Researcher: The target is a DUF7674 domain-containing protein, possibly just one domain of it: MQLVSDLVTRIPEFRRTYETHVFHQGGVLPHVFFWDVVQDTVRSFLGEAPDAADWRRTLDFLEEQSARGVLGIDEVIVTSFLGDLPSPQEPGHAIVEQLGPVMAAKFVRIRPLG

The starting design is a 78-residue minibinder: SSRAKAMQELFQELRNLIEKLKEAPSSDEYQKVIKEIEEILDELEKNIGDNQENRREFRELIRDLKEVLKERQEKAAQ

This is the structural model for those sequences.
């Protein structure tokens, strides 16, 4: 799976998270890794993690990857990033309004009520 | 349908593997289960389609997996 390695190469702030994941799992489980990606991205959006990857850079990267239409990449982004974004009642839900057009269309399809 | 049955079998196998992780297997068995989980996730991704019920089940199992792995990592750090 190139998605995770490409993310870490493009956004080095994810490298420690990646190394920890590989140490514990013996490899890369992209759906599981993306739980940390979502949490870091939302914390960055809320201004709560100055050392975490900048949420704008992460959203830009994921928009580019989502636009490629590659099945495995798309399933990780849809299921384990878009699907795990905060609900309307949770802090950080406003990040949904910052999604690029490709990811926004997919988000509406999987979570039509927000 | 036969596709719906195939998806249910994959979900059931993933549930079984997650349960094996909870049973605190040895380091070698843990890594074997993780590889089996990776293979099942790859197969689910190829076959999941647009069915909302299947996607909801997949998200729930991924959440369960994440929780088990996080709990195990916390115990190992003690």
């Amino acid at each position: 799976m190139q998605l995770v390695s490409d993310l870490v190469t493009r956004i080095p702030e994810f490298r420690r998270t990646y190394e920890t994941h590989v140490f514990h799992q013996g490899g890369v489980l992209p759906h599981v890794f993306f739980w940390d990606v979502v949490q870091d991205t939302v914390r960055s959006f809320l201004g709560e993690a100055p050392d975490a990857a900048d949420w704008r850079r992460t959203l830009d990267f994921l928009e580019e990857q989502s636009a490629r239409g590659v099945l495995g990449i798309d399933e990780v982004i849809v299921t384990s990033f878009l699907g795990d974004l905060p609900s309307p009642q949770e802090p950080g839900h406003a990040i949904v309004e910052q999604l690029g057009p490709v990811m926004a269309a997919k988000f509406v399809r999987i979570r039509p009520l927000g | 349908s036969s596709r719906a049955k195939a998806m249910q079998e994959l979900f059931q196998e993933l549930r079984n593997l997650i349960e094996k992780l909870k049973e605190a297997p040895s380091s070698d068995e843990y890594q074997k289960v993780i590889k089996e989980i990776e293979e099942i996730l790859d197969e689910l991704e190829k076959n999941i389609g647009d069915n909302q019920e299947n996607r909801r089940e997949f998200r729930e199992l991924i959440r369960d997996l994440k929780e088990v792995l996080k709990e195990r990592q916390e115990k190992a750090a003690q």

Where do they meet?

Modeller: The binder's second and third helices cover a largely helical site, which includes target Leu29, His31, Val32 and Trp35, with polar Gln25 and acidic Glu75 and Asp84. All structures and binding effects here are a model's presumably reasonable guesses, not measurements.

Researcher: Binder Glu45 and Phe58 touch target His31, Arg59 grazes target Thr79, and Lys66 pairs with target Asp84. What's the verdict on p.Glu45Asp + p.Phe58Arg + p.Arg59Tyr + p.Lys66Glu?

Modeller: Unfavorable: much weaker predicted binding, with no reliable pose. Placing an acid opposite target Asp84 may contribute.

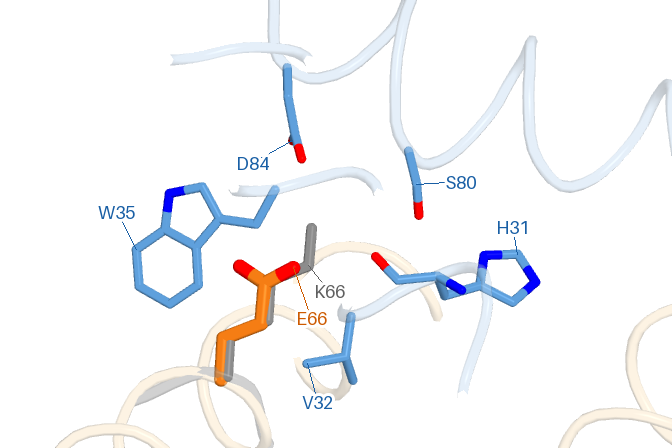
The p.Lys66Glu replacement on the earlier pose near target Trp35 and Asp84, with the old side chain gray, the new orange and target residues blue. Throughout, dashed lines are the polar contacts of just the one model drawn; a bond that most other predictions lack is treated as absent in the text.

Researcher: Binder Phe58, on helix 3, rests against target His31 and Thr79. What would you expect from p.Phe58His alone?

Modeller: Expect weaker binding, likely. Histidine keeps target His31 but loses Thr79, and neighboring contacts rearrange. The smaller, more polar ring may fit these surroundings less well.

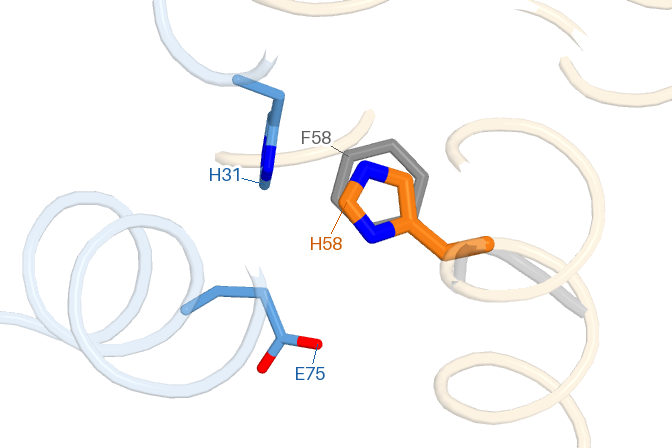
The p.Phe58His replacement near target His31 and Glu75, with the old binder on the new pose.

Researcher: Binder Tyr30 hydrogen-bonds to target Gln25, while Ile62 and Leu65 touch target His31 and Val32 respectively. What does p.Tyr30Met + p.Ile62Tyr + p.Leu65Phe do to affinity?

Modeller: It sharply reduces predicted affinity, leaving the placement uncertain. Two added rings on helix 3 may crowd the interface.

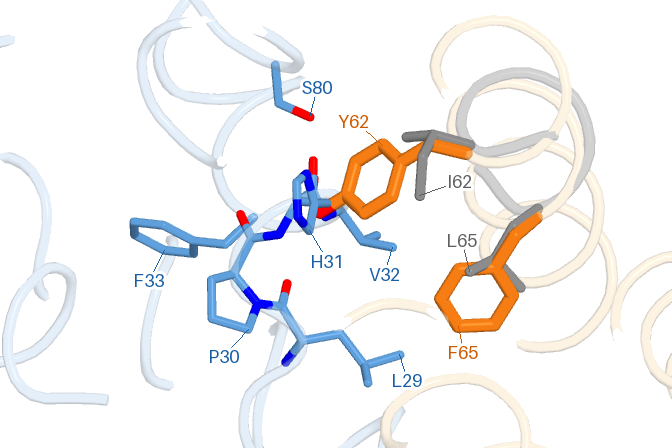
The p.Ile62Tyr + p.Leu65Phe replacements on the earlier pose, near target His31 and Val32.

Researcher: Binder Glu45 and Gln73 hydrogen-bond to target His31 and Gln25 respectively, and Lys70 brushes target Gln39. How would you sum up p.Glu45Leu + p.Lys70Tyr + p.Gln73Phe?

Modeller: A steep predicted decline, without a dependable pose. Leucine and phenylalanine cannot make those hydrogen bonds, and perhaps nothing compensates.

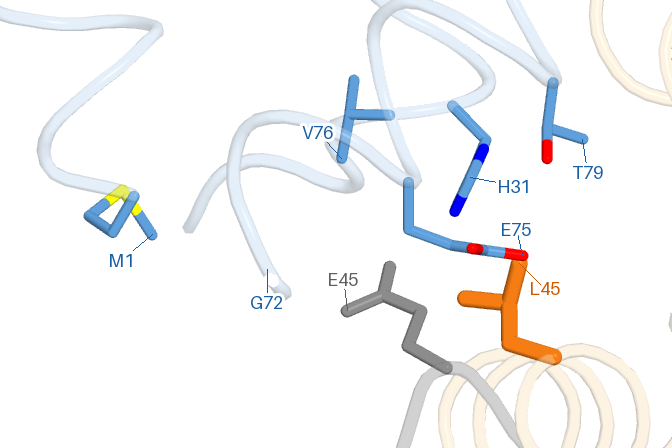
The p.Glu45Leu replacement near target His31 and Glu75.

Researcher: Binder Ile48 touches target Glu75, with which binder Arg55 forms a salt bridge. Leu65 meets target Val32, and Gln73 target His24. Does p.Ile48Val + p.Arg55Val + p.Leu65Val + p.Gln73Phe make a better or worse binder?

Modeller: A far worse one, as modelled, with no settled pose. Three shorter side chains may leave gaps.

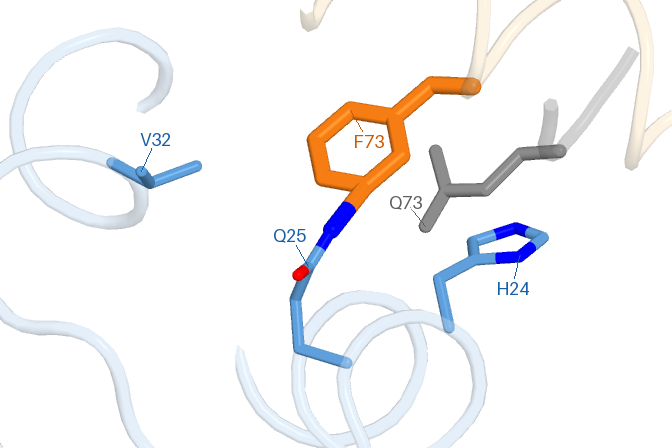
The p.Gln73Phe replacement near target His24 and Gln25.

Researcher: Binder Gln31 skims target Gly26, Lys46 has no steady partner, and Gln73 bonds to target Gln25. Does p.Gln31His + p.Lys46Trp + p.Gln73Tyr improve or worsen binding?

Modeller: It greatly worsens predicted binding, and no clear pose emerges. A ring at binder position 73 is again a suspect, though never tested alone.

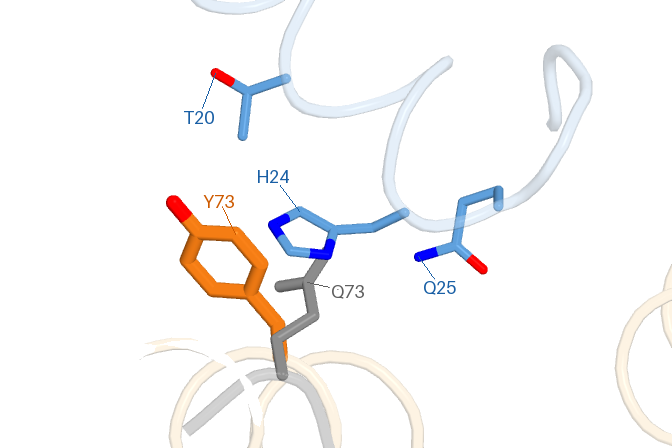
The p.Gln73Tyr replacement near target His24 and Gln25.

Researcher: Binder Glu38, Phe58 and Leu65 lie against target Leu29, His31 and Val32 respectively. What's the verdict on p.Glu38Tyr + p.Phe58His + p.Leu65Phe?

Modeller: Unfavorable: weaker predicted binding, with uncertain placement. The histidine is already unfavorable alone in this design, so the two larger rings' share is unclear.

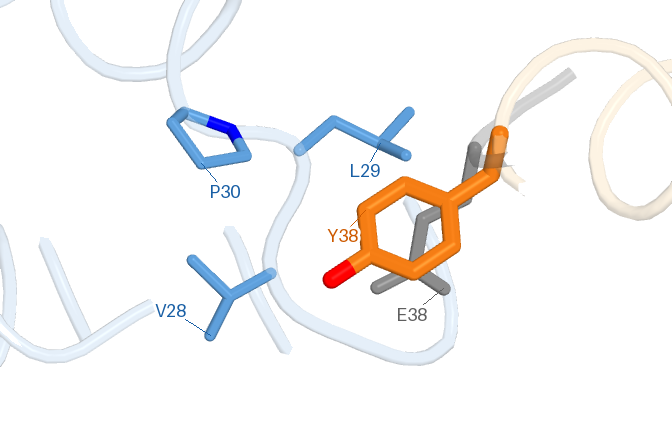
The p.Glu38Tyr replacement near target Val28, Leu29 and Pro30.

Researcher: Binder Ile34, Glu45 and Leu65 meet those same three target residues. What would you expect from p.Ile34Phe + p.Glu45Asp + p.Leu65His?

Modeller: Expect much weaker binding. No pose is trustworthy, but polar histidine may suit target Val32 poorly.

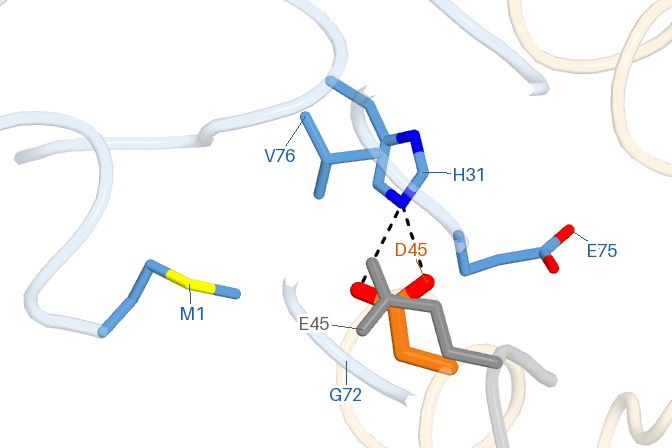
The p.Glu45Asp replacement near target His31 and Glu75.

Researcher: Binder Glu38, Arg55 and Leu65 contact target Leu29, Glu75 and Val32 respectively. What does p.Glu38Trp + p.Arg55Pro + p.Leu65Lys do to affinity?

Modeller: Computed affinity falls sharply, and the pose is unresolved. Proline may distort helix 3, while lysine brings charge to a nonpolar contact.

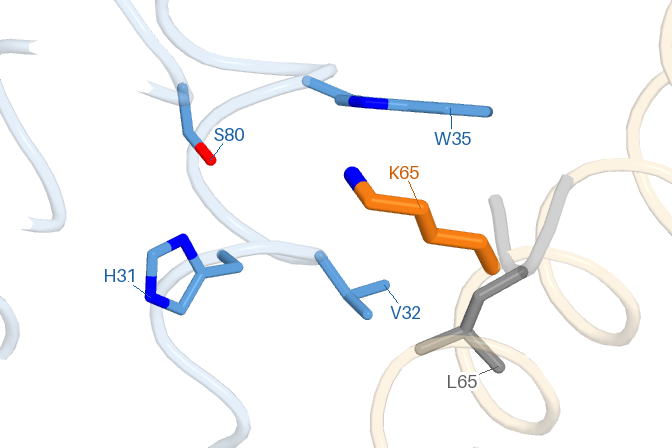
The p.Leu65Lys replacement near target Val32 and Trp35.

Researcher: Binder Tyr30 hydrogen-bonds to target Gln25. Briefly, what is the consequence of p.Tyr30Ser?

Modeller: Essentially none is predicted, so the starting design stays. Serine has no steady contact, but binder Gln31 gains target Gly26 and binder Ile34 gains target Gln25, perhaps compensating.

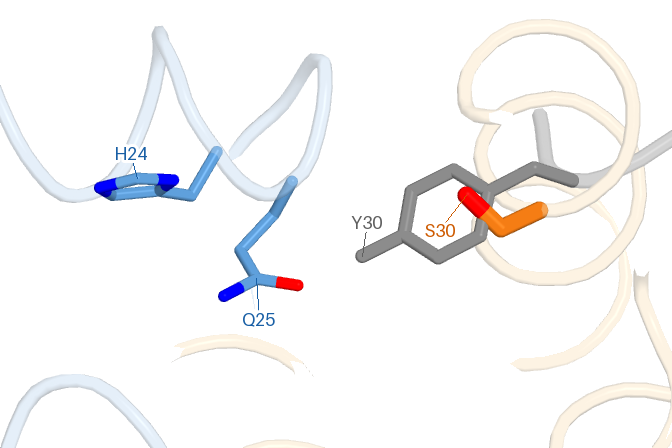
The p.Tyr30Ser replacement near target His24 and Gln25.

Researcher: On helix 2, binder Ile34 and Glu38 press against target Leu29, which binder Leu41 only grazes. Does p.Ile34Val + p.Glu38Asp + p.Leu41Ile make a better or worse binder?

Modeller: A far better one in the predictions, and it becomes the best design so far. Val34 and Asp38 keep target Leu29, Val34 adds target Gln25, and Ile41 brushes target His31. On helix 3, binder Ile62 gains target Thr79. Shorter side chains may let both helices settle more snugly, though no single replacement can take credit.

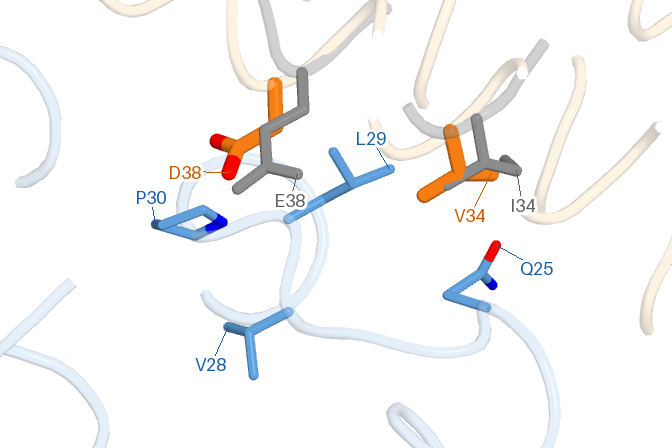
The p.Ile34Val + p.Glu38Asp replacements near target Gln25 and Leu29.

Researcher: In that design, binder Glu67 skims target Trp35, Leu69 touches target Gln25 and Val32, and Gln73 meets target His24. Does p.Glu67Arg + p.Leu69Arg + p.Gln73Phe improve or worsen binding?

Modeller: It greatly worsens modelled binding, with no credible pose. Charge beside target Val32 or the added ring could be responsible.

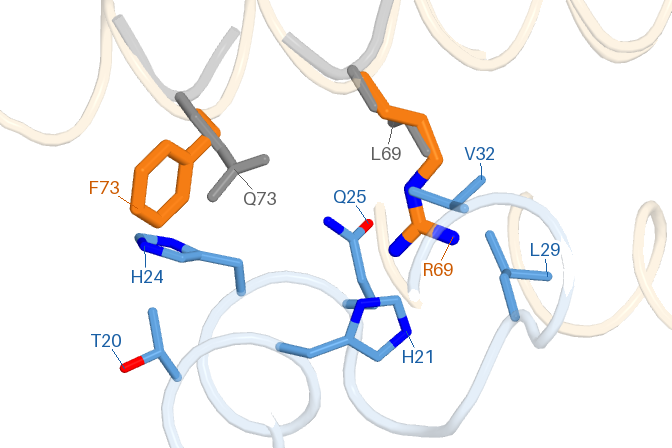
The p.Leu69Arg + p.Gln73Phe replacements on the earlier pose, near target His24, Gln25 and Val32.

Researcher: Binder Lys46 grazes target Leu71, Lys66 bonds to target Ser80 and Asp84, and Gln73 touches target His24. What's the verdict on p.Lys46Ile + p.Lys66Arg + p.Gln73Leu?

Modeller: Unfavorable: much weaker predicted binding. Arg66 keeps the salt bridge but hydrogen-bonds to the target His31 backbone instead of Ser80. Some packing elsewhere disappears, yet these modest changes hardly explain so large a drop.

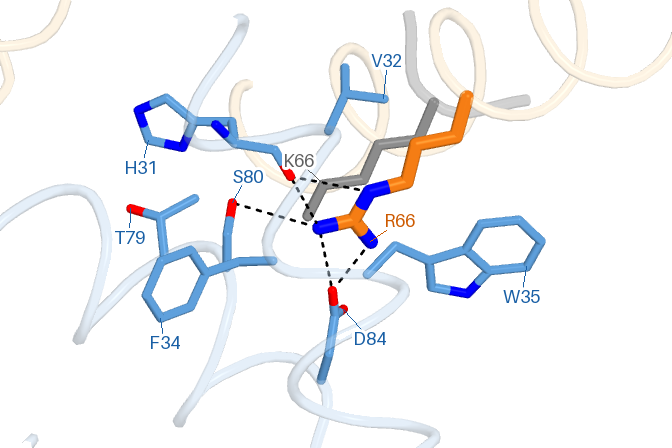
The p.Lys66Arg replacement near target His31, Ser80 and Asp84.

Researcher: Binder Phe58 now lies against target His31 and Glu75. What would you expect from p.Phe58His here?

Modeller: Expect stronger binding, probably, so it is carried forward. His58 touches target Thr79 instead. The same replacement is unfavorable in the starting design, which suggests that the reshaped helix 2 changes what fits here.

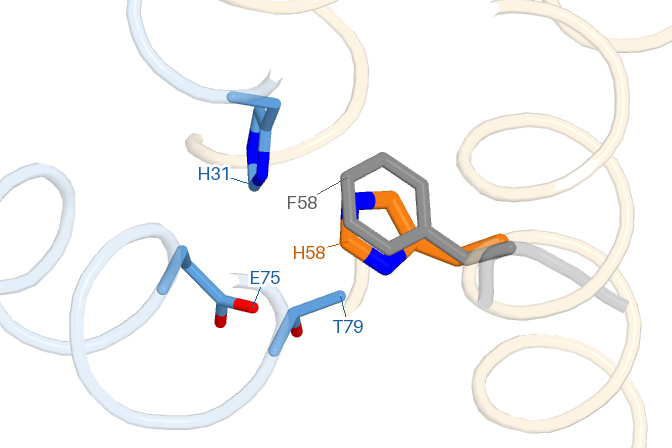
The p.Phe58His replacement near target His31, Glu75 and Thr79.

Researcher: Binder Asp38 touches target Leu29, Arg55 pairs with target Glu75, and Leu69 meets target Val32. What does p.Asp38Leu + p.Arg55Ile + p.Leu69Arg do to affinity?

Modeller: It greatly reduces predicted affinity, and the binder cannot be placed reliably. Arginine beside nonpolar target Val32 is again one possible cause.

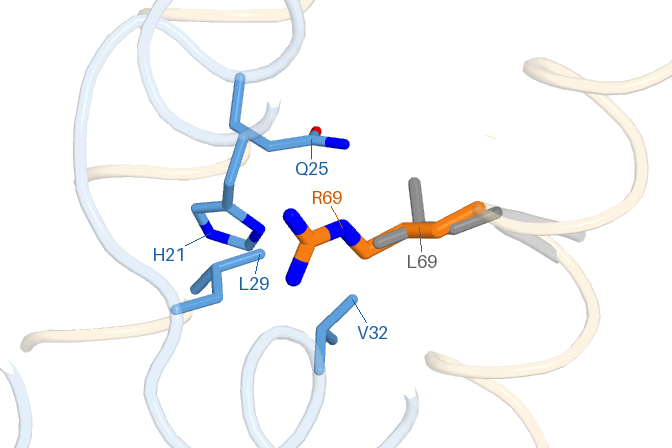
The p.Leu69Arg replacement on the earlier pose, near target Gln25 and Val32.

Researcher: Binder Tyr30, Gln31 and Val34 cover target Gln25, Gly26 and Leu29, while binder Ile62 touches target His31 and Thr79. How does p.Tyr30Met + p.Gln31Arg + p.Val34His + p.Ile62Val affect predicted binding?

Modeller: Decline. Met30 loses the hydrogen bond to target Gln25, while the others keep their partners. Serine loses that bond harmlessly in the starting design, so the contacts offer no clear explanation.

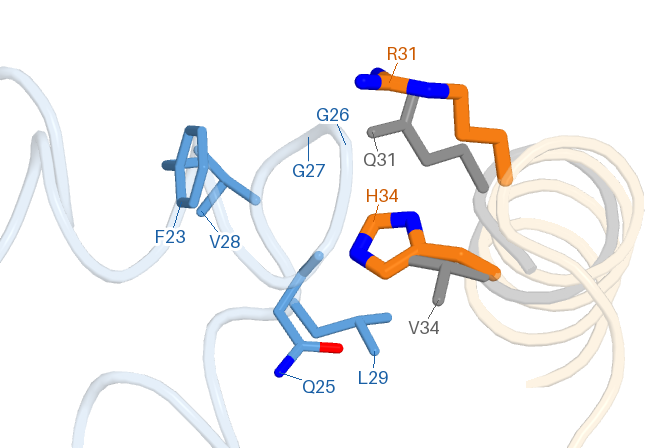
The p.Gln31Arg + p.Val34His replacements near target Gln25, Gly26 and Leu29.

Researcher: Binder Glu45 bonds to target His31 but sits near the like charge of target Glu75. Binder Asp50, in a loop, has no steady partner, and Leu65 touches target Val32. Does p.Glu45Ala + p.Asp50Glu + p.Leu65Ile make a better or worse binder?

Modeller: A better one, as computed, and all three stay. Ala45 nestles against target Glu75 and Thr79, Glu50 forms a salt bridge with target Arg109, and Ile65 meets target Trp35. The pose shifts: binder Asp38 gains a hydrogen bond to the target His31 backbone, while binder Arg55 loses its salt bridge. Less repulsion and a longer-reaching loop acid may both help.

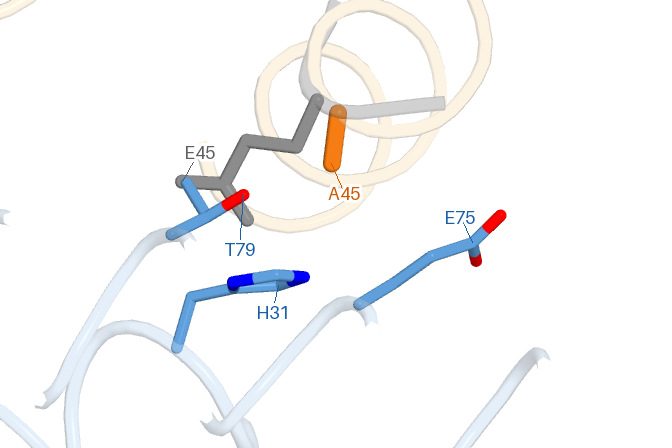
The p.Glu45Ala replacement near target His31, Glu75 and Thr79, with the old binder on the new pose.

Researcher: Binder Tyr30, Glu50, Gln52 and Arg55 now contact target Gln25, Arg109, Pro112 and Ile110 respectively. Does p.Tyr30Thr + p.Glu50Asp + p.Gln52Ser + p.Arg55Leu improve or worsen binding?

Modeller: It greatly worsens predicted binding. Asp50 keeps the salt bridge and Leu55 keeps target Ile110, but binder Thr30 and Ser52 lose steady contact. Asp50 also stops packing against target Arg109, so several losses may add up.

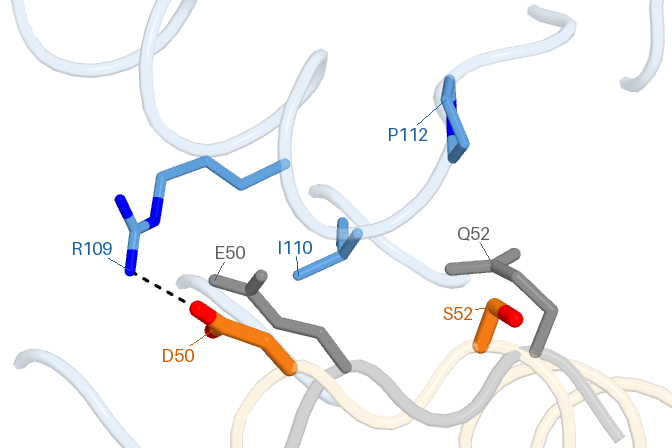
The p.Glu50Asp + p.Gln52Ser replacements near target Arg109, Ile110 and Pro112.

Researcher: Binder Arg55 touches target Ile110, binder Ile62 and Leu69 meet target Trp35, and Gln73 rests on target His24. What's the verdict on p.Arg55Phe + p.Ile62Ala + p.Leu69Met + p.Gln73Ile?

Modeller: Favorable: stronger predicted binding, and all four are kept. Phe55 spans target Val78 and Ile110, Ala62 retains target Trp35, Met69 meets target Val32, and Ile73 keeps target His24. Binder Lys46 and Arg63 gain salt bridges with target Glu75 and Glu90 respectively. The ring plausibly suits its nonpolar neighbors, but its contribution is not isolated.

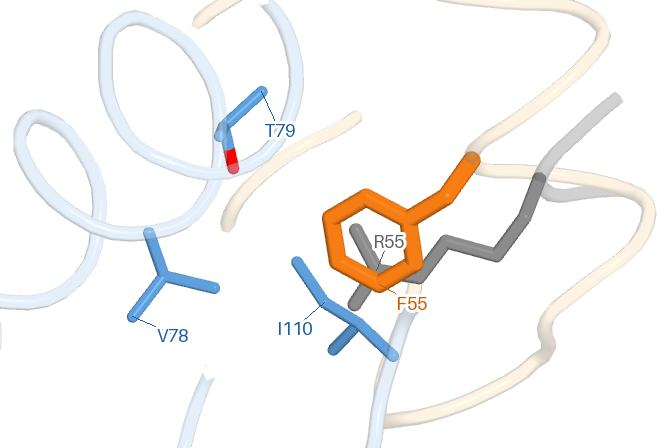
The p.Arg55Phe replacement near target Val78, Thr79 and Ile110.

Researcher: Which design is best overall?

Modeller: That variant, predicted to bind far better than the start. It carries p.Ile34Val + p.Glu38Asp + p.Leu41Ile + p.Glu45Ala + p.Asp50Glu + p.Arg55Phe + p.Phe58His + p.Ile62Ala + p.Leu65Ile + p.Leu69Met + p.Gln73Ile.

Its sequence is: SSRAKAMQELFQELRNLIEKLKEAPSSDEYQKVVKEIDEIIDELAKNIGENQENFREHRELARDIKEVMKERIEKAAQ

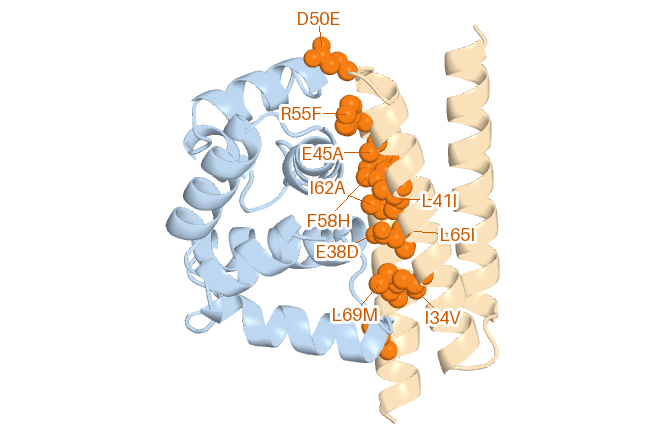
The final complex, with the target pale blue, the binder pale orange and side chains differing from the start as orange spheres.

Researcher: What does this target want from a binder?

Modeller: The predictions favor compact side chains on helix 2: Val34 against target Leu29, Asp38 hydrogen-bonding to the backbone of target His31 and Val32, and uncharged Ala45 beside target Glu75. They favor nonpolar packing from binder Ile41, Ala62 and Ile65 around target Trp35, Met69 on target Val32, and Phe55 on target Val78 and Ile110. Binder Lys46, Glu50, Arg63 and Lys66 supply opposite charges for target Glu75, Arg109, Glu90 and Asp84 respectively.

Variants with rings at binder positions 34, 38, 65 or 73, positive charge at 65 or 69, or a replaced Lys66 all fare worse in the predictions, although each also carries other changes. Histidine at binder position 58 is favored only after helix 2 changes, so each preference needs judging in its surroundings.